User: The target is crossover junction endodeoxyribonuclease RuvC from the Parcubacteria group.

Target sequence: MKIVGIDPGTNRIGYASLVGDRHRITLIRAATITIPSGKPPIERVRAIADALTERLRADRPDVVAVEKIFFSNNAKTAIAVAEARGIILLTASRAVRSIWEYAPNEVKIAITGSGNAAKSQVRRMIELTLPGARMPRGDDAIDAIAIALTGIFAPRRP

Starting minibinder: MKRKTSDGEYEYTYYSDNGYYRITEYNYGPPPEVDLSDDIADILALSPESSPARRYLLQRYREQQ

The predicted pose of the binder on its target:
Amino acid sequence: MKIVGIDPGTNRIGYASLVGDRHRITLIRAATITIPSGKPPIERVRAIADALTERLRADRPDVVAVEKIFFSNNAKTAIAVAEARGIILLTASRAVRSIWEYAPNEVKIAITGSGNAAKSQVRRMIELTLPGARMPRGDDAIDAIAIALTGIFAPRRP
Amino acid sequence: MKRKTSDGEYEYTYYSDNGYYRITEYNYGPPPEVDLSDDIADILALSPESSPARRYLLQRYREQQ
């Protein structure tokens, strides 16, 4: 199975491409997509769609795994995040038949067995799961790797 | 535009033609064979028996033996 994990965001989006199954997993690509601040909202939405379309055409995954966003603290931030999530899901839906969504605690459970795991524990388990792969410097890309691994360990079947 | 790290071609950053986004990218070759023997203590300490990743890693370790 070829799977892409996406860590959603408004200005920073994590992306990771993996190939494998529960017997052997290979990391192919990781990336952070950055949209500069201060762009008009319509240009930000277009940039997200263009960048993801390009990546998904290159990788041609069977599945896209996306982390669910749970937010309630700031209405302005929540609107921008919901807009980014909507365009990410739309863009993915045009590239693949299967989109799997995971809550943040489900990702932690799949990687460490604990929904309350510290970020350092999650990262260490990822490093062990992908031996010889130097981790990206950006947290967004590492989080996308975790989301893609979650798709392998906890597949969402219709 | 691409940017090399001190480790050669590990990290690339390039800009879209319209300047509206940039991508910092990491491309990986085939995974090397690695010996998990030094990592077994970490695996057991970091995860319970029910962890899917722990089961995967322990199976990989057994296959190496």

Expert: All structures and binding effects here are computed predictions, not laboratory measurements.

User: The first mutant is T24V/D42E. Binder T24 pairs backbones with target T32, and D42 forms a salt bridge with target R124. What happens?

Expert: It is a better predicted binder and becomes the parent sequence. V24 keeps the pairing, while E42 keeps the bridge and also packs against target R124 and L128. Glutamate's reach or valine's preference for strands could be responsible.

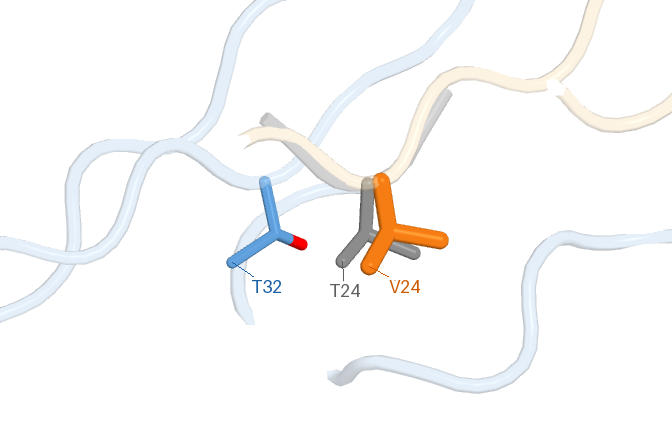
T24V beside target T32, with the old side chain gray, the new one orange and target residues blue. Each close-up shows one of several predicted models, with close polar atoms joined by dashes; the text counts only contacts that most of the models share.

User: What about G29P, at a loop glycine with no steady target contact?

Expert: Predicted binding is unchanged, so the parent sequence stays. Proline makes no lasting contact either, and the loop apparently tolerates its rigidity.

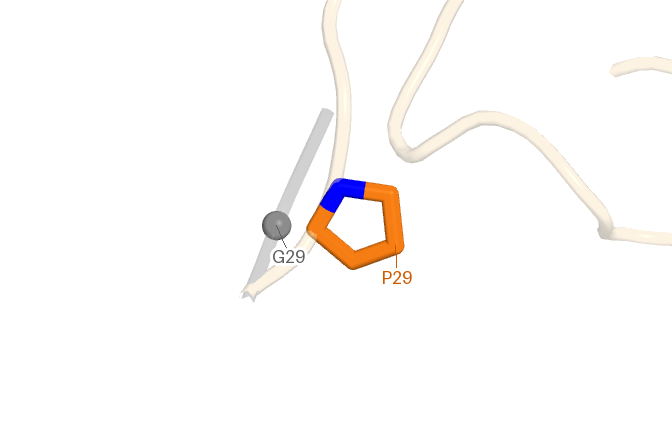
G29P, with no target residue close enough to draw.

User: In D7T/L36A, the original residues rest against target R134 and P131, respectively. Does that matter?

Expert: Computed binding holds level, and neither substitution is kept. Both contacts disappear, suggesting they contribute little.

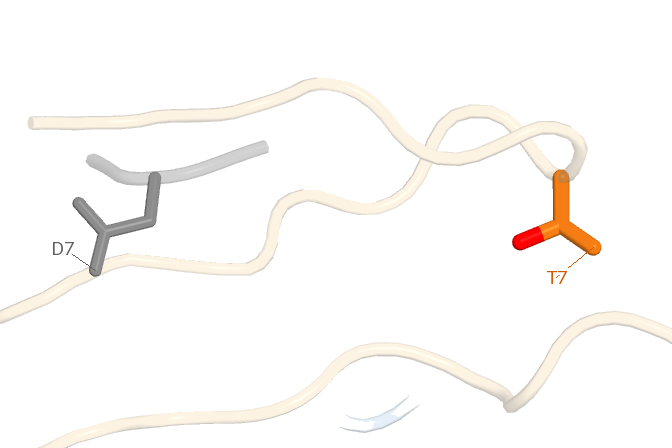
D7T, with the old binder overlaid on the new pose and no target residue within drawing range.

User: Next is Y21F/Y56I/E63K. Y21 touches target I33, A47 and A51 and hydrogen-bonds to E54. Helix residue Y56 lies against target R22 through I25, T129 and F153, bonding to the I25 backbone. E63 grazes target H23.

Expert: This mutant underperforms in silico and is dropped. F21 packs against target D50 and A51, I56 reaches only R22 and F153, and K63 remains marginal. Losing either tyrosine's hydrogen bond, or the ring at 56, may explain it.

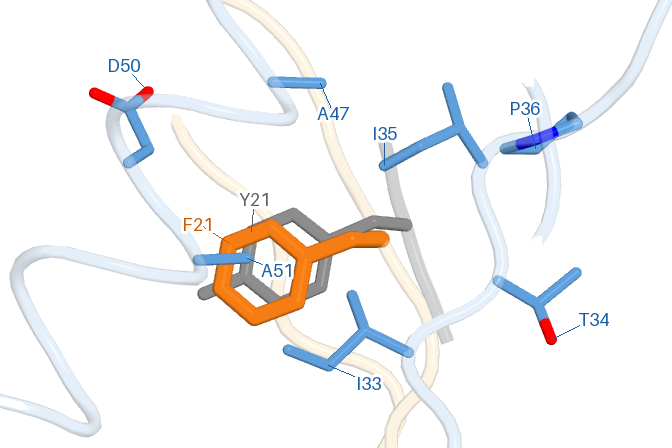
Y21F near target I33, A47, D50 and A51.

User: And E11A? This loop glutamate hydrogen-bonds to the backbone of target R134.

Expert: Predicted binding stays about the same, as does the parent sequence. Alanine loses contact, so that bond seems dispensable.

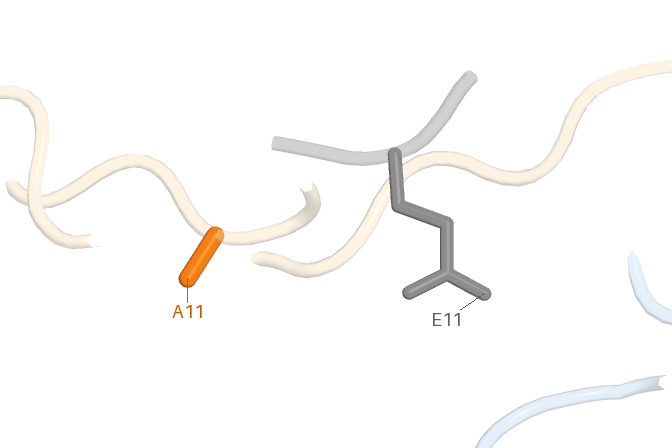
E11A, with the old binder overlaid on the new pose and no target residue near enough to show.

User: How does D7L/R60N fare? D7 touches target R134, and R60 lies against target R24 despite their like charges.

Expert: Computed binding goes down, and the parent sequence stands. L7 loses contact, and N60 only brushes target H23. Since D7's contact seemed expendable earlier, lost arginine packing is a plausible cause, though leucine may share the blame.

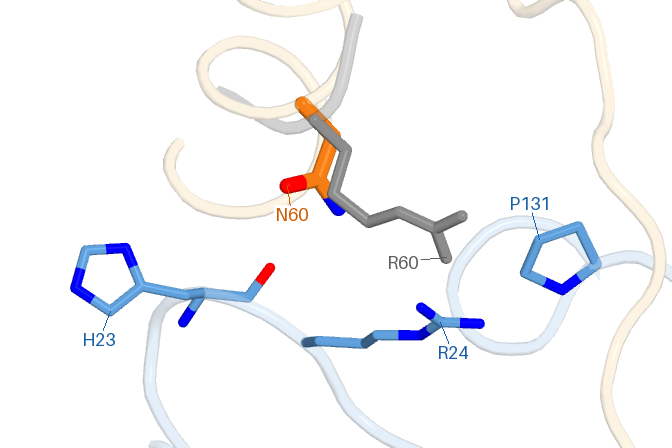
R60N near target H23, R24 and P131.

User: Consider R54H/Y56F/Q59R. R54 skims target M125, Y56 has its broad packing and bond to target I25, and Q59 hydrogen-bonds to target H23.

Expert: The combination is predicted to weaken binding and is discarded. H54 remains peripheral, F56 preserves the packing without the bond, and R59 merely grazes target R22. Either missing hydrogen bond could matter.

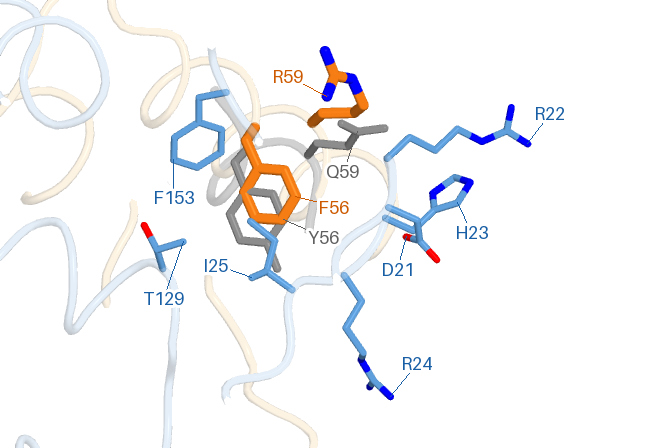
Y56F and Q59R near target R22 through I25, T129 and F153.

User: I23D/V24Y/Y28D alters the binder's second strand. I23 packs against target I33 and R55, and V24 pairs with T32. Y28 contacts target L27 through R29 and A133, bonding to the I28 and R134 backbones.

Expert: This is a far poorer predicted binder and is set aside. The model cannot place it reliably, so its contacts are unknown. Aspartate suits strands poorly and resists burial, which may disrupt the pairing, although Y24 could contribute.

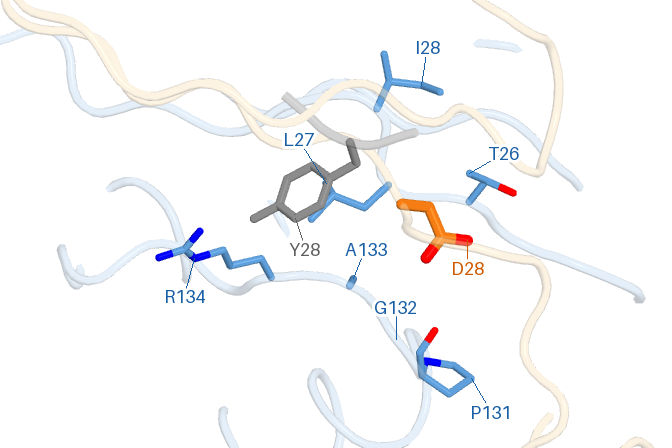
Y28D near target L27, I28, A133 and R134.

User: What does P48K do? This loop proline sits against target G113.

Expert: It outperforms in silico and becomes the parent sequence. K48 still touches target G113 and adds a backbone hydrogen bond with T112. Proline lacks an amide hydrogen and restricts the loop, so the gain probably reflects the backbone more than lysine's charge.

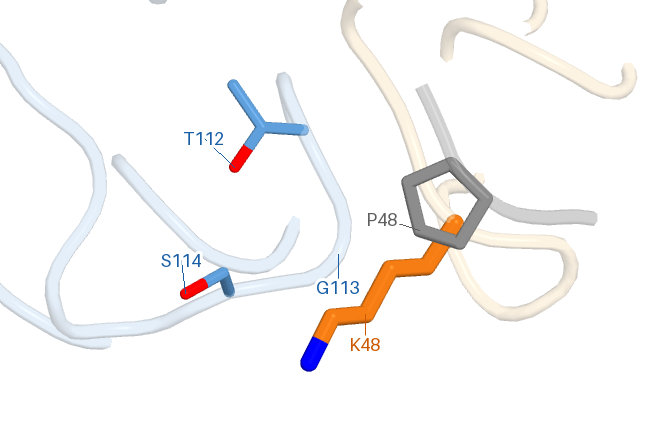
P48K beside target T112, G113 and S114.

User: Nearby, S51 hydrogen-bonds to the target's I111 backbone and touches T112. What about S51A?

Expert: Predicted binding is unchanged, and the parent sequence is retained. Alanine keeps the packing without the bond, so a small side chain seems sufficient.

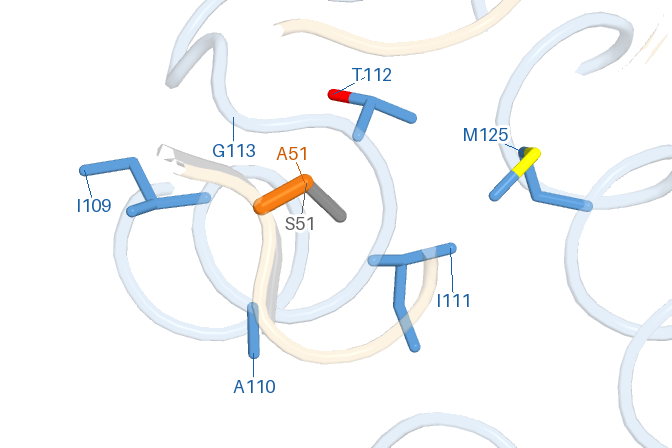
S51A near target I111, T112 and M125.

User: Now Y26W/A53H. Y26 pairs with target A30, touches P136 and bonds to the R137 backbone. A53 bonds to the target's A110 backbone and packs against I111 and F153.

Expert: Computed binding falls sharply, and the mutant is dropped. W26 loses the R137 bond but spreads onto target A31 and A141, while H53 adds M125 and a bond to T129. These added contacts don't explain the decline, though the extra bulk may strain the fit.

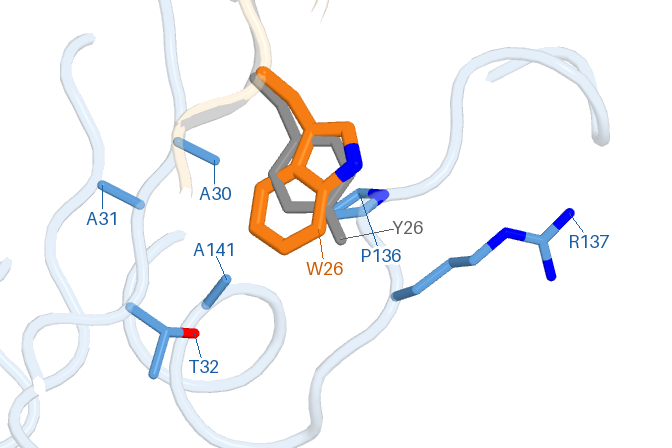
Y26W near target A30, A31, P136, R137 and A141.

User: And S47D/S51D? S47 packs against target T112 and M125, while S51 contacts I111 and T112.

Expert: Predicted binding is greatly reduced, so neither is kept. D47 loses contact, D51 touches target G113 instead, and binder L46 loses packing against target Q121 and R124. Negative charges probably sit badly on this largely uncharged patch.

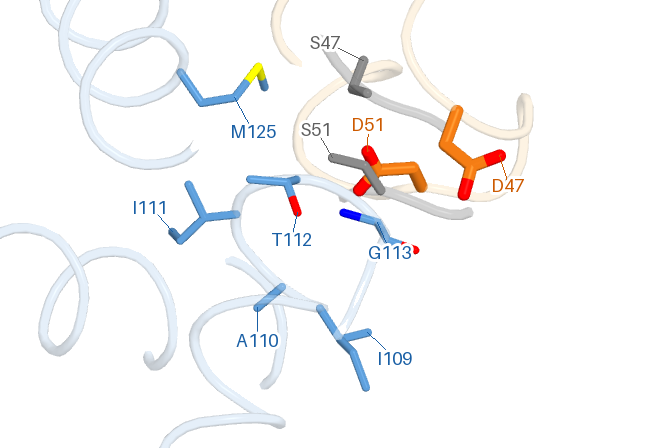
S47D and S51D near target I111, T112, G113 and M125.

User: Next comes V24H/E42K/R60Y. V24 pairs with target T32, E42 bridges to R124 and touches L128, and R60 rests against target R24.

Expert: The result is a poorer predicted binder, leaving the parent sequence in place. H24 keeps the pairing, but K42 barely reaches target L128 and Y60 loses contact. Reversing the charge beside target R124 is a likely contributor.

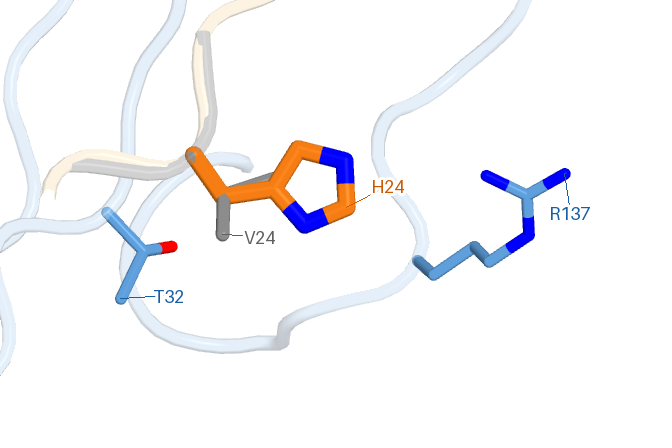
V24H beside target T32 and R137.

User: What about Y20S/Y26I/S51A? Y20 touches target E43, Y26 contacts A30, P136 and R137, and S51 contacts I111 and T112.

Expert: Predicted binding is improved, making this the parent sequence. S20 only skims the target, and A51 stays against target T112. I26 keeps the A30 pairing and P136 packing, while binder E11 now bonds to the target's R137 backbone in tyrosine's place. S51A alone was neutral, so the gain probably involves the other substitutions, perhaps through isoleucine's strand preference.

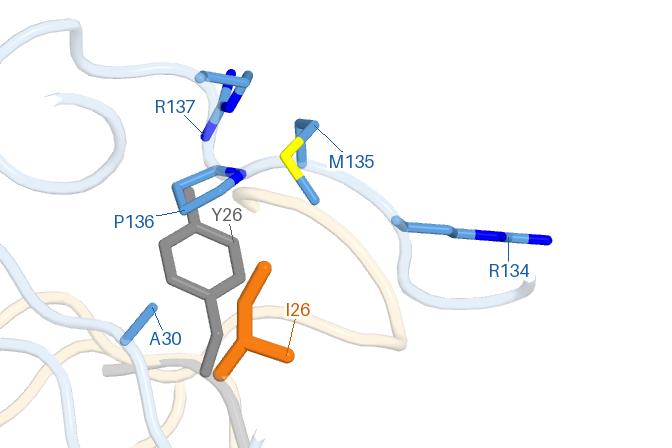
Y26I near target A30, P136 and R137.

User: That alanine at 51 touches target T112. How does A51L do?

Expert: Computed binding goes down, so alanine stays. Leucine still touches target T112, but binder L46 loses its hold on target Q121 and R124. Serine and alanine both fit, suggesting that larger residues displace this segment.

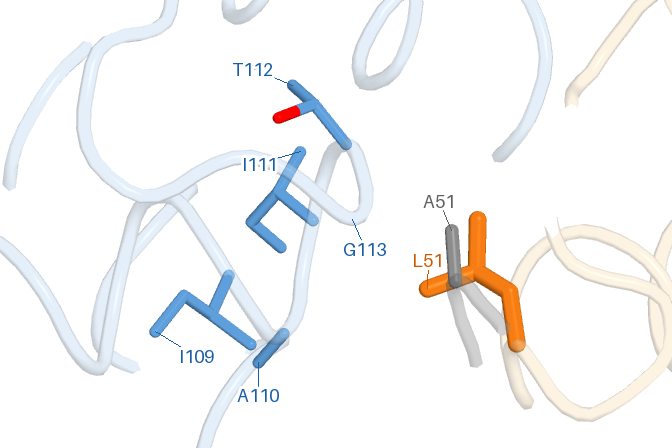
A51L beside target I109 through G113.

User: In N27I/Y56V, N27 starts with a hydrogen bond to target R29, and Y56 with its packing and bond to I25. What follows?

Expert: The mutant underperforms badly in silico and is discarded. I27 barely meets the target, and V56 touches only target R22 and F153. Every replacement of Y56 loses the I25 bond and accompanies weaker predicted binding, though none occurs alone.

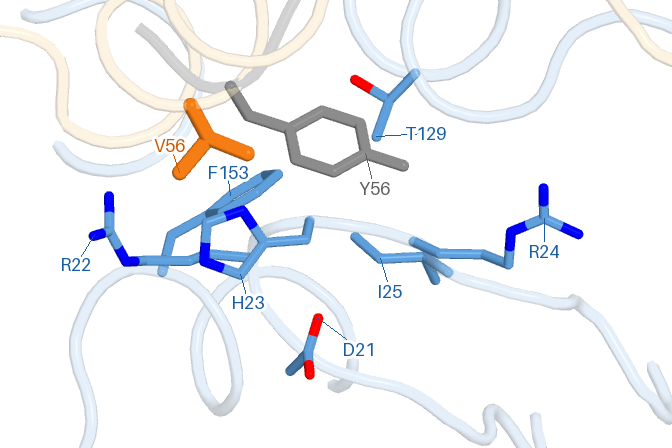
Y56V near target R22 through I25, T129 and F153.

User: And Y10I/S37A? Y10 leans on target R134, while S37 has no steady partner.

Expert: Computed binding barely moves, and the parent sequence remains. Neither replacement holds a contact, again suggesting that packing against target R134 matters little.

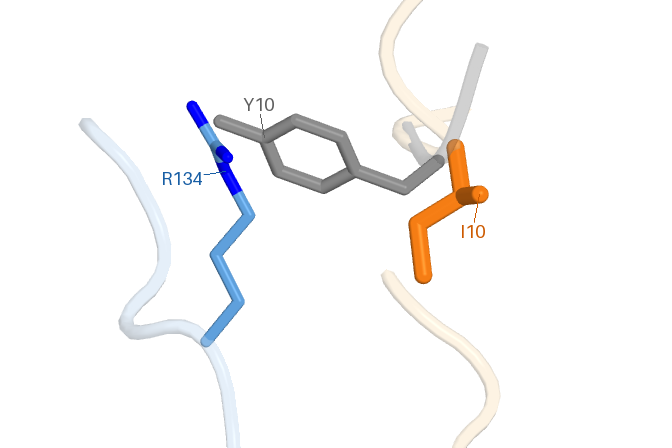
Y10I beside target R134.

User: What about N18D, at a loop position without lasting target contact?

Expert: Predicted binding is unchanged, and it is not adopted. Aspartate also stays clear, presumably leaving its charge in solvent.

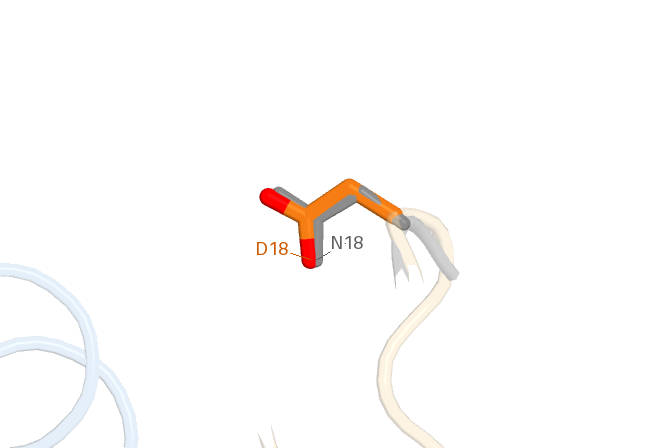
N18D, with no target residue close enough to draw.

User: Which design is best overall, and what does this target want?

Expert: The best carries Y20S/T24V/Y26I/D42E/P48K/S51A. It is a far better predicted binder than the start, with a confidently modelled interface.

Final sequence: MKRKTSDGEYEYTYYSDNGSYRIVEINYGPPPEVDLSDDIAEILALSKESAPARRYLLQRYREQQ

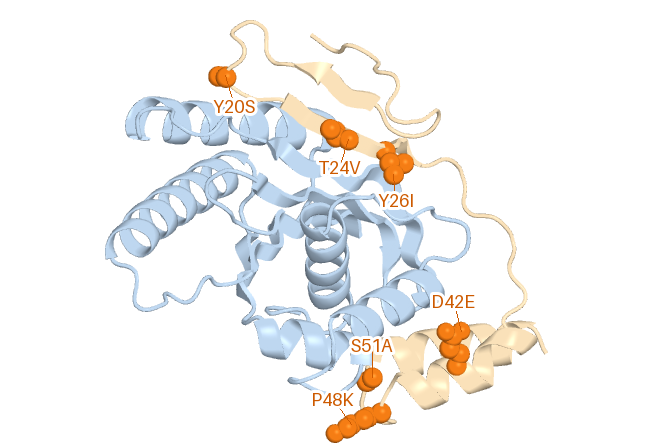
The final complex, with the target pale blue, the binder pale orange and substituted side chains as orange spheres.

The predictions favor a binder strand, residues 22 to 28, paired with target I28 through T34. It carries strand-friendly I23, V24 and I26, with Y28 packing broadly and neighboring Y21 bonding to target E54. Elsewhere, they favor glutamate at 42 facing target R124, a backbone at 48 free to bond with target T112, small residues at 51 and probably 53, and tyrosine at 56 reaching the target's I25 backbone. Several of these preferences are inferred from combined substitutions.

Binder positions 10, 11, 18, 29, 36 and 37 appear tolerant. The predictions argue against aspartates in the pairing strand or at 47 and 51, positive charge at 42, added bulk at 26, 51 or 53, and replacing Y56 or R60.